# A nanobody against a Blautia Hpt domain-containing protein

The starting design was a nanobody that lay across a mostly helical surface of an Hpt domain-containing protein from Blautia, touching it with both CDR loops and framework.

Target sequence: MNLAECYGEMGADYQGTMQRLCSEKLIERIVLKFLEDPSFGQLQEGLEMHNHQQAFQAAHTLKGISQNLGFTKLGEASAELTDSLRKALDSTAYVQFEQVKSEYTTAIRTIEKYREGK

Starting nanobody: QVQLVESGGGLVQAGGSLRLSCAASGSLSSSSIMGWYRQAPGKQRELVAAIFLSGLTYYADSVKGRFTLSRDNAKNTVYLQMNSLKPEDTAVYYCNVQDGGSYWGQGTQVTVSS

Residues are numbered sequentially along each chain, not by an antibody scheme. In CDR1, Ser31 and Ile33 met the target around Gly64, Ile65 and Asn68. In CDR2, Phe52, Leu56 and Tyr58 together covered target Lys25, Leu26, Arg29 and Ile30, while Gln98 in CDR3 engaged target Arg20 and Leu21. Framework Tyr37 and Leu47 added packing, and binder Asp61 formed a salt bridge with target Lys25.

Every structure and every shift in binding described here was computed rather than measured. Each variant was made from the best design so far, the incumbent, and compared with it.

## Variant 1: p.Ile33His

The CDR1 change p.Ile33His was predicted to weaken binding. Isoleucine had rested against target Asn68, whereas the variant could not be placed reliably. A polar ring may have fitted poorly where a branched hydrocarbon had been.

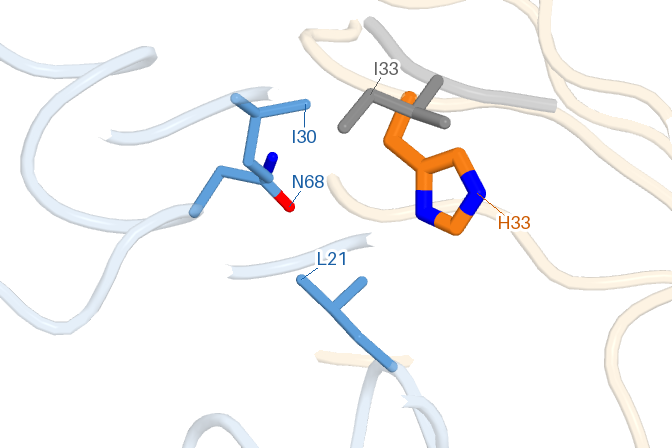
The p.Ile33His change, with the old side chain in gray, the new one in orange, and target Leu21, Ile30 and Asn68 in blue. These views use one predicted model apiece and draw its polar contacts as dashes; the discussion ignores those that don't recur across predictions.

## Variant 2: p.Gln98Glu and p.Gly100Pro

With p.Gln98Glu and p.Gly100Pro in CDR3, predicted affinity fell. Binder Gln98 had hydrogen-bonded to target Arg20, and Gly100 had grazed target Gln67 and Asn68. Glutamate lacks the amide's hydrogen-bond donor and proline restricts the backbone, but no dependable pose emerged and neither change could be singled out.

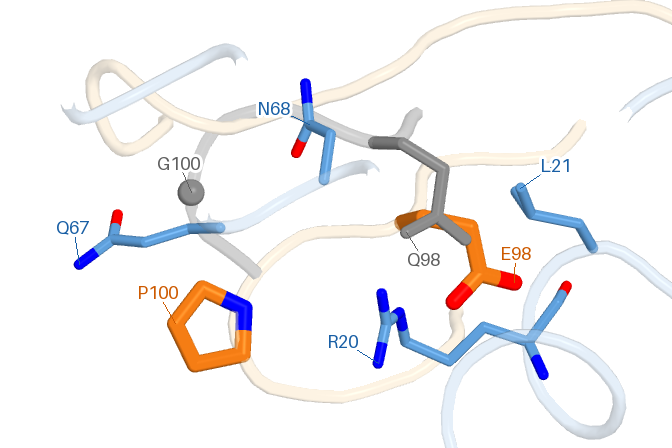
The p.Gln98Glu and p.Gly100Pro changes with target Arg20, Leu21, Gln67 and Asn68.

## Variant 3: p.Leu56Tyr

After p.Leu56Tyr in CDR2, the modelled interaction got much stronger, and this variant became the incumbent. Leucine had simply leaned on target Arg29. Tyrosine kept that contact, hydrogen-bonded to the arginine and reached target Lys33, although the backbone of binder Thr57 lost its bond to Arg29. A broad ring plausibly suited the long aliphatic stems of these basic residues.

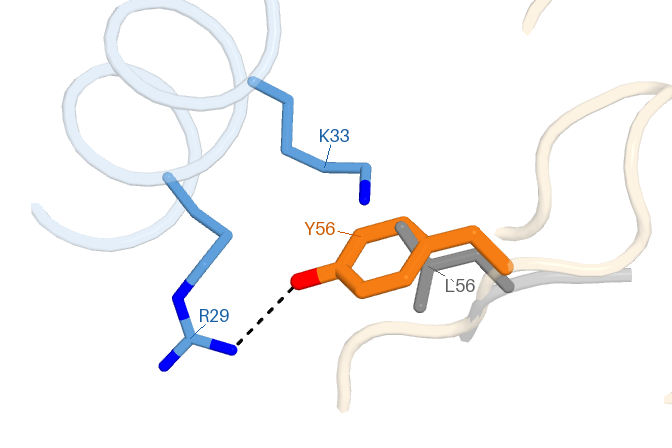
The p.Leu56Tyr change beside target Arg29 and Lys33.

## Variant 4: p.Ile33Thr and p.Asp99Tyr

The pair p.Ile33Thr and p.Asp99Tyr was predicted to be severely damaging. Target Asn68 had supported binder Ile33 and only brushed Asp99 in CDR3. With no trustworthy pose, the cost of a smaller, polar residue at one site could not be separated from that of added bulk at the other.

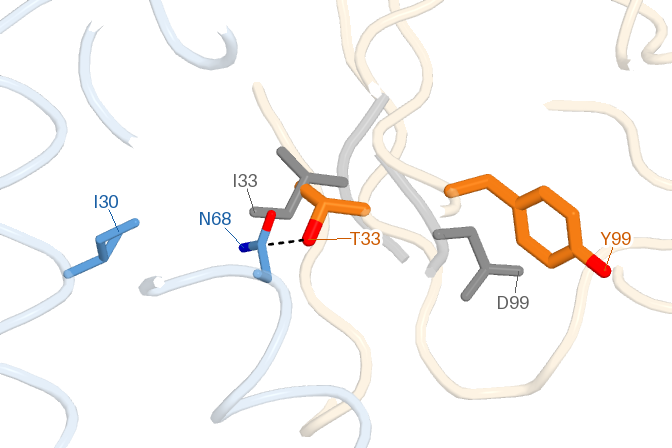
The p.Ile33Thr and p.Asp99Tyr changes with target Ile30 and Asn68.

## Variant 5: p.Tyr58Leu

The variant carrying p.Tyr58Leu in CDR2 was less likely to bind, by the model. Tyrosine had spanned target Lys25, Leu26 and Arg29; leucine reached only Leu26. Binder Ile33 and Phe52 gained packing, but Ser31 lost its fit against target Gly64 and Ile65, and binder Ser30 its hydrogen bond to target Thr61. The ring may have helped seat the whole nanobody.

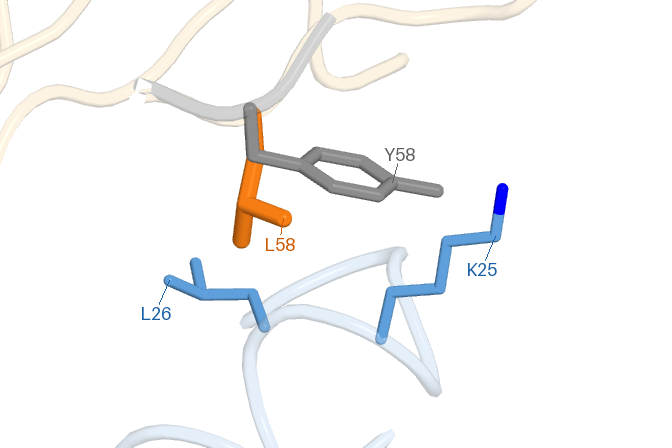
The p.Tyr58Leu change near target Lys25 and Leu26, with the old binder laid onto the new pose.

## Variant 6: p.Ser31Thr and p.Asp99Tyr

Combining p.Ser31Thr with p.Asp99Tyr sharply lowered predicted affinity. Binder Ser31 had nestled against target Gly64 and Ile65, with Asp99 at the fringe of target Asn68. The variant's placement was uncertain. Threonine's extra methyl may have crowded the helix, but p.Asp99Tyr, shared with variant 4, could equally have been responsible.

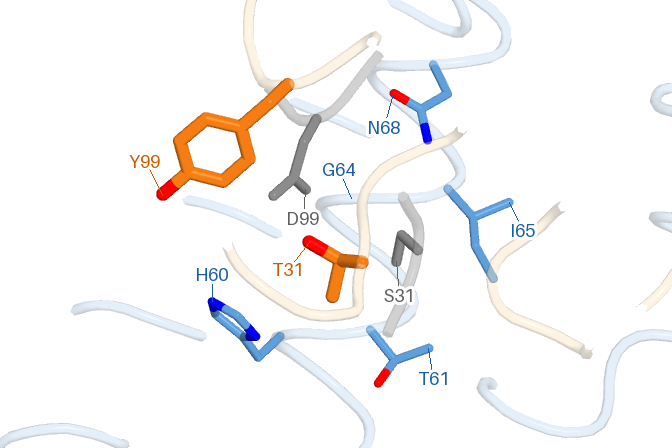
The p.Ser31Thr and p.Asp99Tyr changes with target His60, Thr61, Gly64, Ile65 and Asn68.

## Variant 7: p.Tyr58Ser

With p.Tyr58Ser, the modelled interaction got weaker. Serine still touched target Arg29 but gave up the ring's contacts with Lys25 and Leu26. A hydroxyl on a short side chain was apparently no substitute for an aromatic surface.

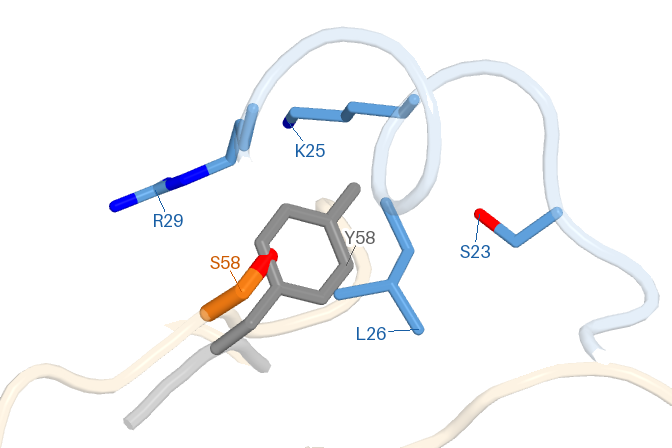
The p.Tyr58Ser change beside target Ser23, Lys25, Leu26 and Arg29.

## Variant 8: p.Ser32Ala and p.Leu53Met

Together, p.Ser32Ala in CDR1 and p.Leu53Met in CDR2 were predicted to strengthen binding, and they joined Tyr56 in the incumbent. Neither position held a consistent contact with the target before or after. The contacts therefore left the gain unexplained, and the credit belonged to the pair.

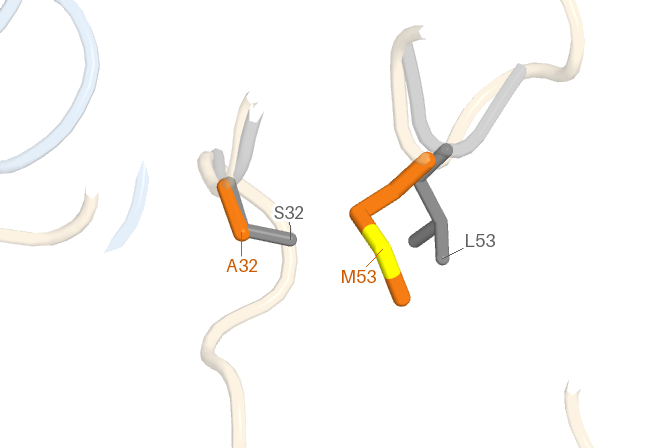
The p.Ser32Ala and p.Leu53Met changes, with no target residue near enough to be drawn.

## Variant 9: p.Tyr58Ser

On this incumbent, p.Tyr58Ser was predicted to weaken binding greatly. Serine hydrogen-bonded to target Arg29, but the ring's packing across Lys25, Leu26 and Arg29 vanished. Binder Lys64 also came close to that arginine, so repulsion between positive charges may have deepened the loss.

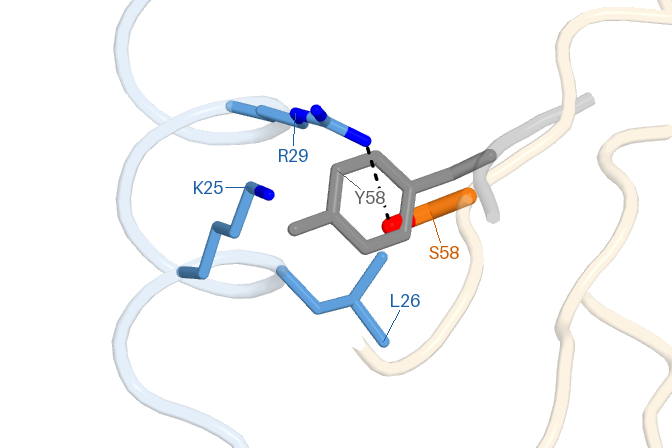
The p.Tyr58Ser change with target Lys25, Leu26 and Arg29.

## Variant 10: p.Ile33Val and p.Gly100Arg

A variant bearing p.Ile33Val and p.Gly100Arg was far less likely to bind, by the model. Binder Ile33 had lain against target Asn68, which Gly100 only skimmed. No reliable complex was obtained, leaving it open whether the shorter hydrocarbon, the large cation or both were responsible.

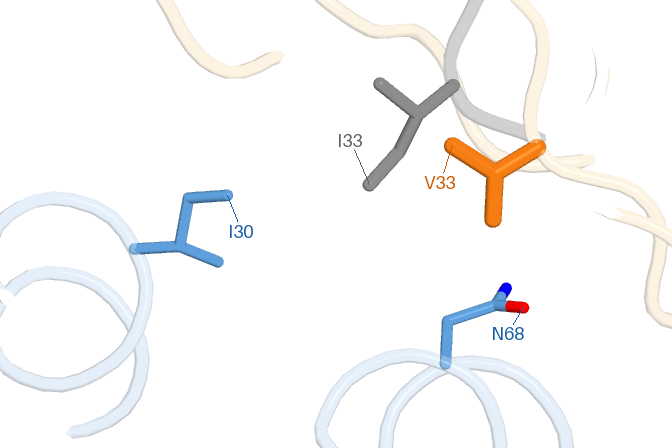
The p.Ile33Val change near target Ile30 and Asn68.

## Variant 11: p.Ser31Asn

Following p.Ser31Asn, predicted affinity fell steeply. Asparagine preserved serine's hydrogen bonds to the target Thr61 backbone and to Asn68, and added packing against Thr61, while binder Ser30 lost its bond to that threonine. Such modest differences did not readily explain so large a fall, though the amide may have been too bulky.

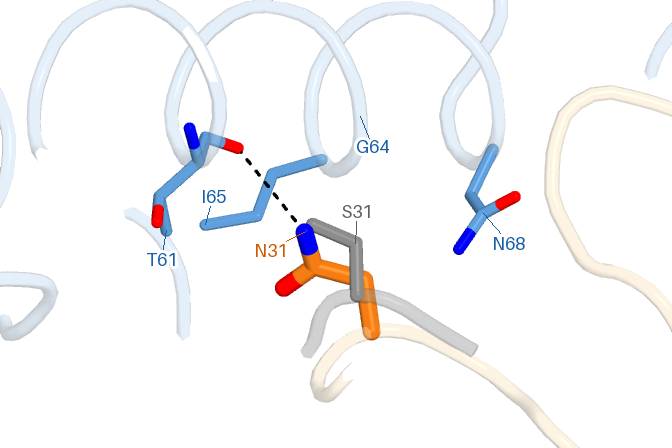
The p.Ser31Asn change with target Thr61, Gly64, Ile65 and Asn68.

## Variant 12: p.Gln98Met

The change p.Gln98Met was predicted to be highly damaging. Methionine retained the packing against target Arg20 and Leu21 and even reached Asn68, but glutamine's hydrogen bonds to the Arg20 backbone and side chain were gone. The site seemed to need an amide, which can both donate and accept, more than extra nonpolar contact.

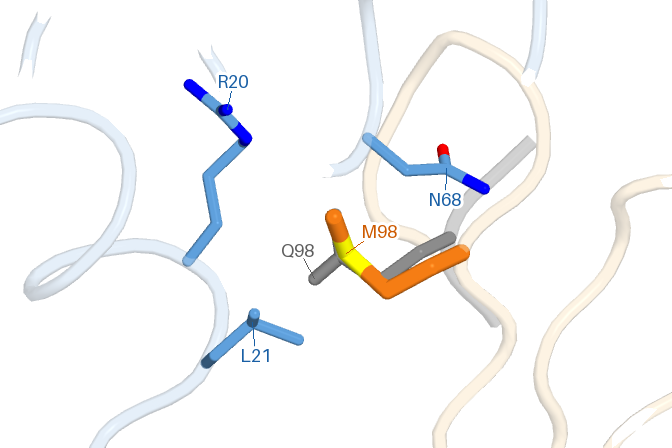
The p.Gln98Met change beside target Arg20, Leu21 and Asn68.

## Variant 13: p.Asp99Ile

Introducing p.Asp99Ile made the modelled interaction weaker. Old and new side chains alike scarcely met target Asn68, and the backbone of binder Gly100 actually gained a hydrogen bond to it. These contacts did not account for the decline.

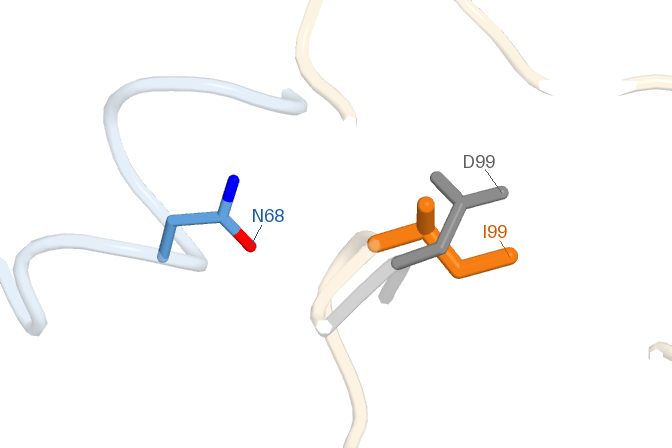
The p.Asp99Ile change near target Asn68.

## Variant 14: p.Ser31Lys

With p.Ser31Lys, the nanobody was much less likely to bind, by the model. Serine had sat against target Gly64 and hydrogen-bonded to the Thr61 backbone; the variant found no convincing pose. A helical glycine lets a partner approach closely, which probably left little room for lysine.

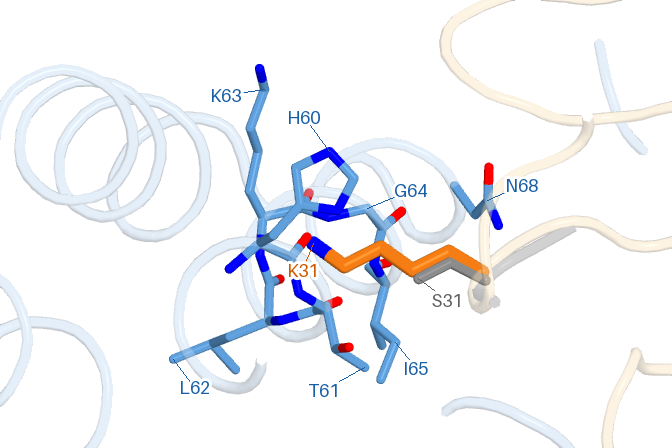
The p.Ser31Lys variant laid onto the earlier design's pose, with target His60 through Ile65 and Asn68.

## Variant 15: p.Tyr56Phe

The change p.Tyr56Phe was predicted to be tolerated, with essentially no effect, so the incumbent kept tyrosine. Phenylalanine still lay against target Arg29 and Lys33, although the arginine lost the hydrogen bond and its contact with binder Tyr58. This suggested that the ring, more than the hydroxyl, had supplied the advantage over leucine.

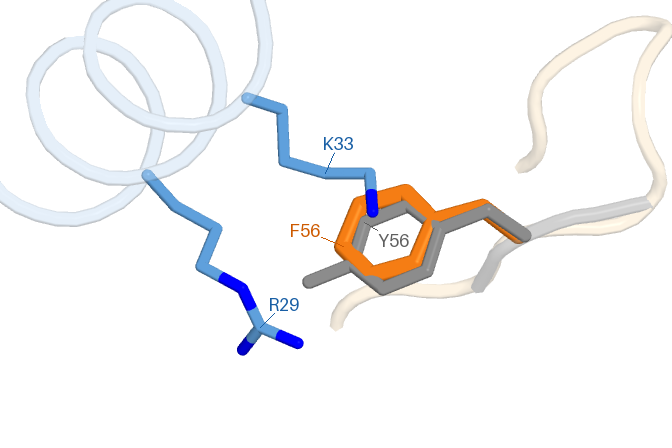
The p.Tyr56Phe change beside target Arg29 and Lys33.

## Variant 16: p.Phe52Asn and p.Ser102Asn

When p.Phe52Asn was paired with p.Ser102Asn, predicted affinity dropped sharply. Binder Phe52 had covered target Leu26 and Ile30, and Ser102 in CDR3 had touched target Arg20. Losing that hydrophobic cover was a plausible cause, but the new pose was unresolved and neither change was tested alone.

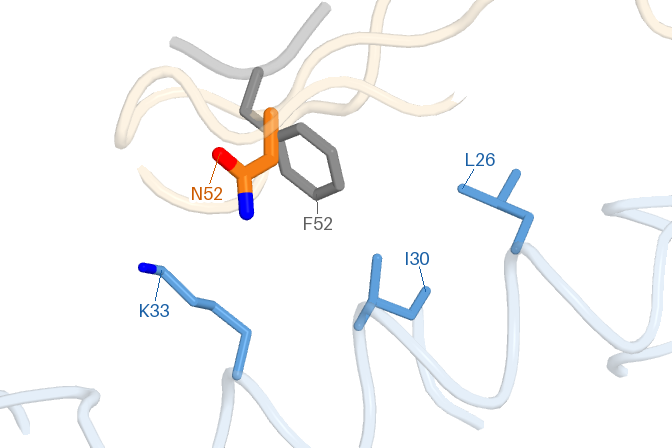
The p.Phe52Asn change with target Leu26, Ile30 and Lys33.

## Variant 17: p.Phe52Tyr

The change p.Phe52Tyr was predicted to be highly advantageous and passed into the incumbent. Like phenylalanine, tyrosine covered target Leu26 and Ile30. Elsewhere, binder Met53 now met target Lys33, and binder Ser30 lost its hydrogen bond to target Thr61. The new hydroxyl had no evident target partner, so a subtle reseating of CDR2 was only a tentative explanation.

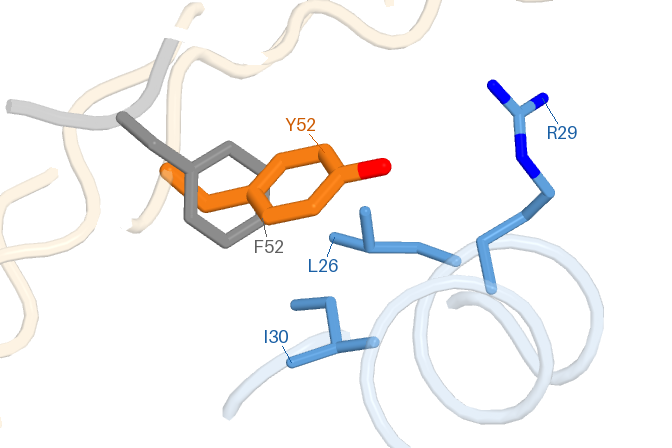
The p.Phe52Tyr change with target Leu26, Arg29 and Ile30.

## Variant 18: p.Ser31Gly

After p.Ser31Gly, the modelled interaction got far weaker. Glycine kept the backbone hydrogen bond to target Asn68 but lost serine's bond to Thr61 and its packing against Gly64 and Ile65. New contacts from binder Ile33 to target Leu21, and from binder Gly100 to target Asn68, apparently could not compensate.

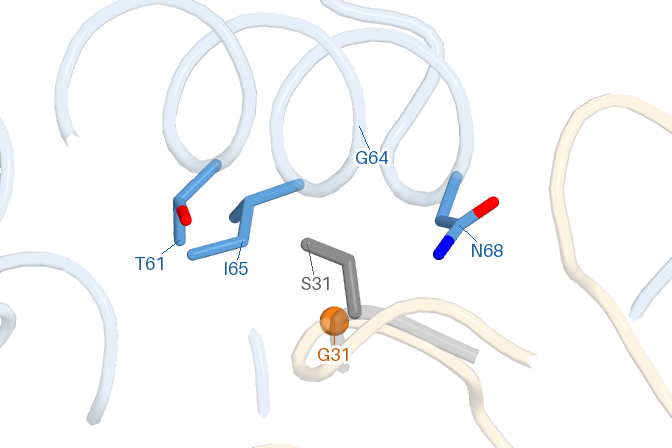
The p.Ser31Gly change beside target Thr61, Gly64, Ile65 and Asn68.

## Variant 19: p.Ala32Gly

The change p.Ala32Gly was predicted to weaken binding severely. Either residue made only glancing contact with target Asn68, and binder Ile33 gained packing against target Leu21, so the contacts offered no explanation. Glycine may have made CDR1 too flexible.

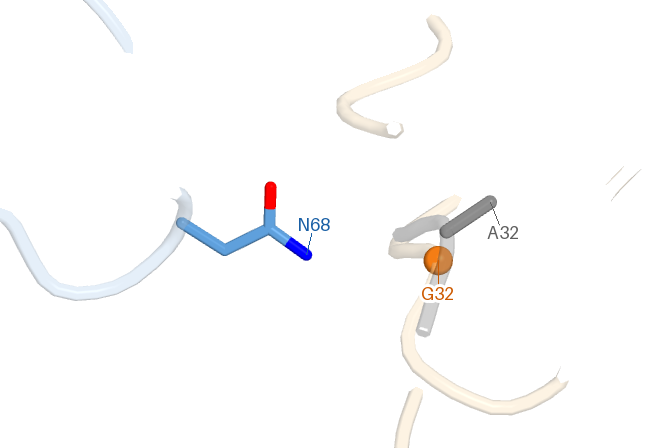
The p.Ala32Gly change near target Asn68.

## The final design

Variant 17 was the best overall, carrying p.Ser32Ala, p.Phe52Tyr, p.Leu53Met and p.Leu56Tyr. Its predicted binding was far stronger than that of the starting design, and its interface was modelled with confidence.

Final nanobody: QVQLVESGGGLVQAGGSLRLSCAASGSLSSSAIMGWYRQAPGKQRELVAAIYMSGYTYYADSVKGRFTLSRDNAKNTVYLQMNSLKPEDTAVYYCNVQDGGSYWGQGTQVTVSS

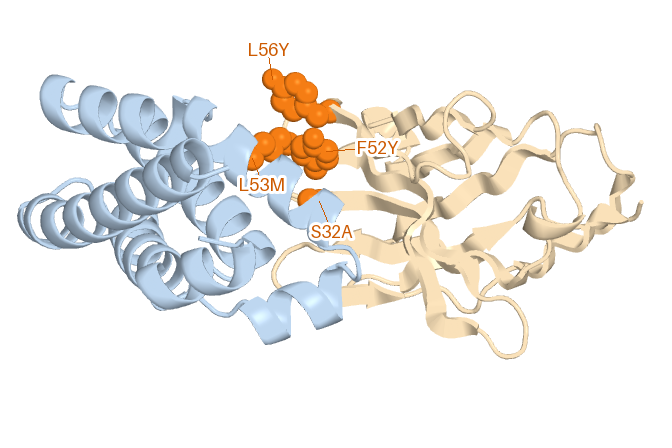
The whole final complex, with the target in pale blue, the binder in pale orange and the side chains that differ from the start as orange spheres.

## What the predictions favored

Along the target helix from Lys25 to Lys33, the predictions favored aromatic side chains at binder positions 52, 56 and 58. Tyrosine was preferred at 52 and 58, while either tyrosine or phenylalanine served at 56, whose ring in the final complex rested on target Lys33. Binder Ala32 and Met53 were favored as a pair. Framework Tyr37, Leu47 and Asp61 also supported the interface, but were never varied.

The polar sites called for a precise fit: a small serine at binder position 31, close against the target helix at Gly64, and a glutamine at binder position 98 to hydrogen-bond with target Arg20. Every variant that altered binder Ile33, Asp99 or Gly100, near target Asn68, fared worse, though most carried paired changes.

In the binder, the predictions argued against enlarging or removing the Ser31 side chain, placing glycine at 32, giving up the ring at 58, or trading the amide at 98 for hydrophobic packing.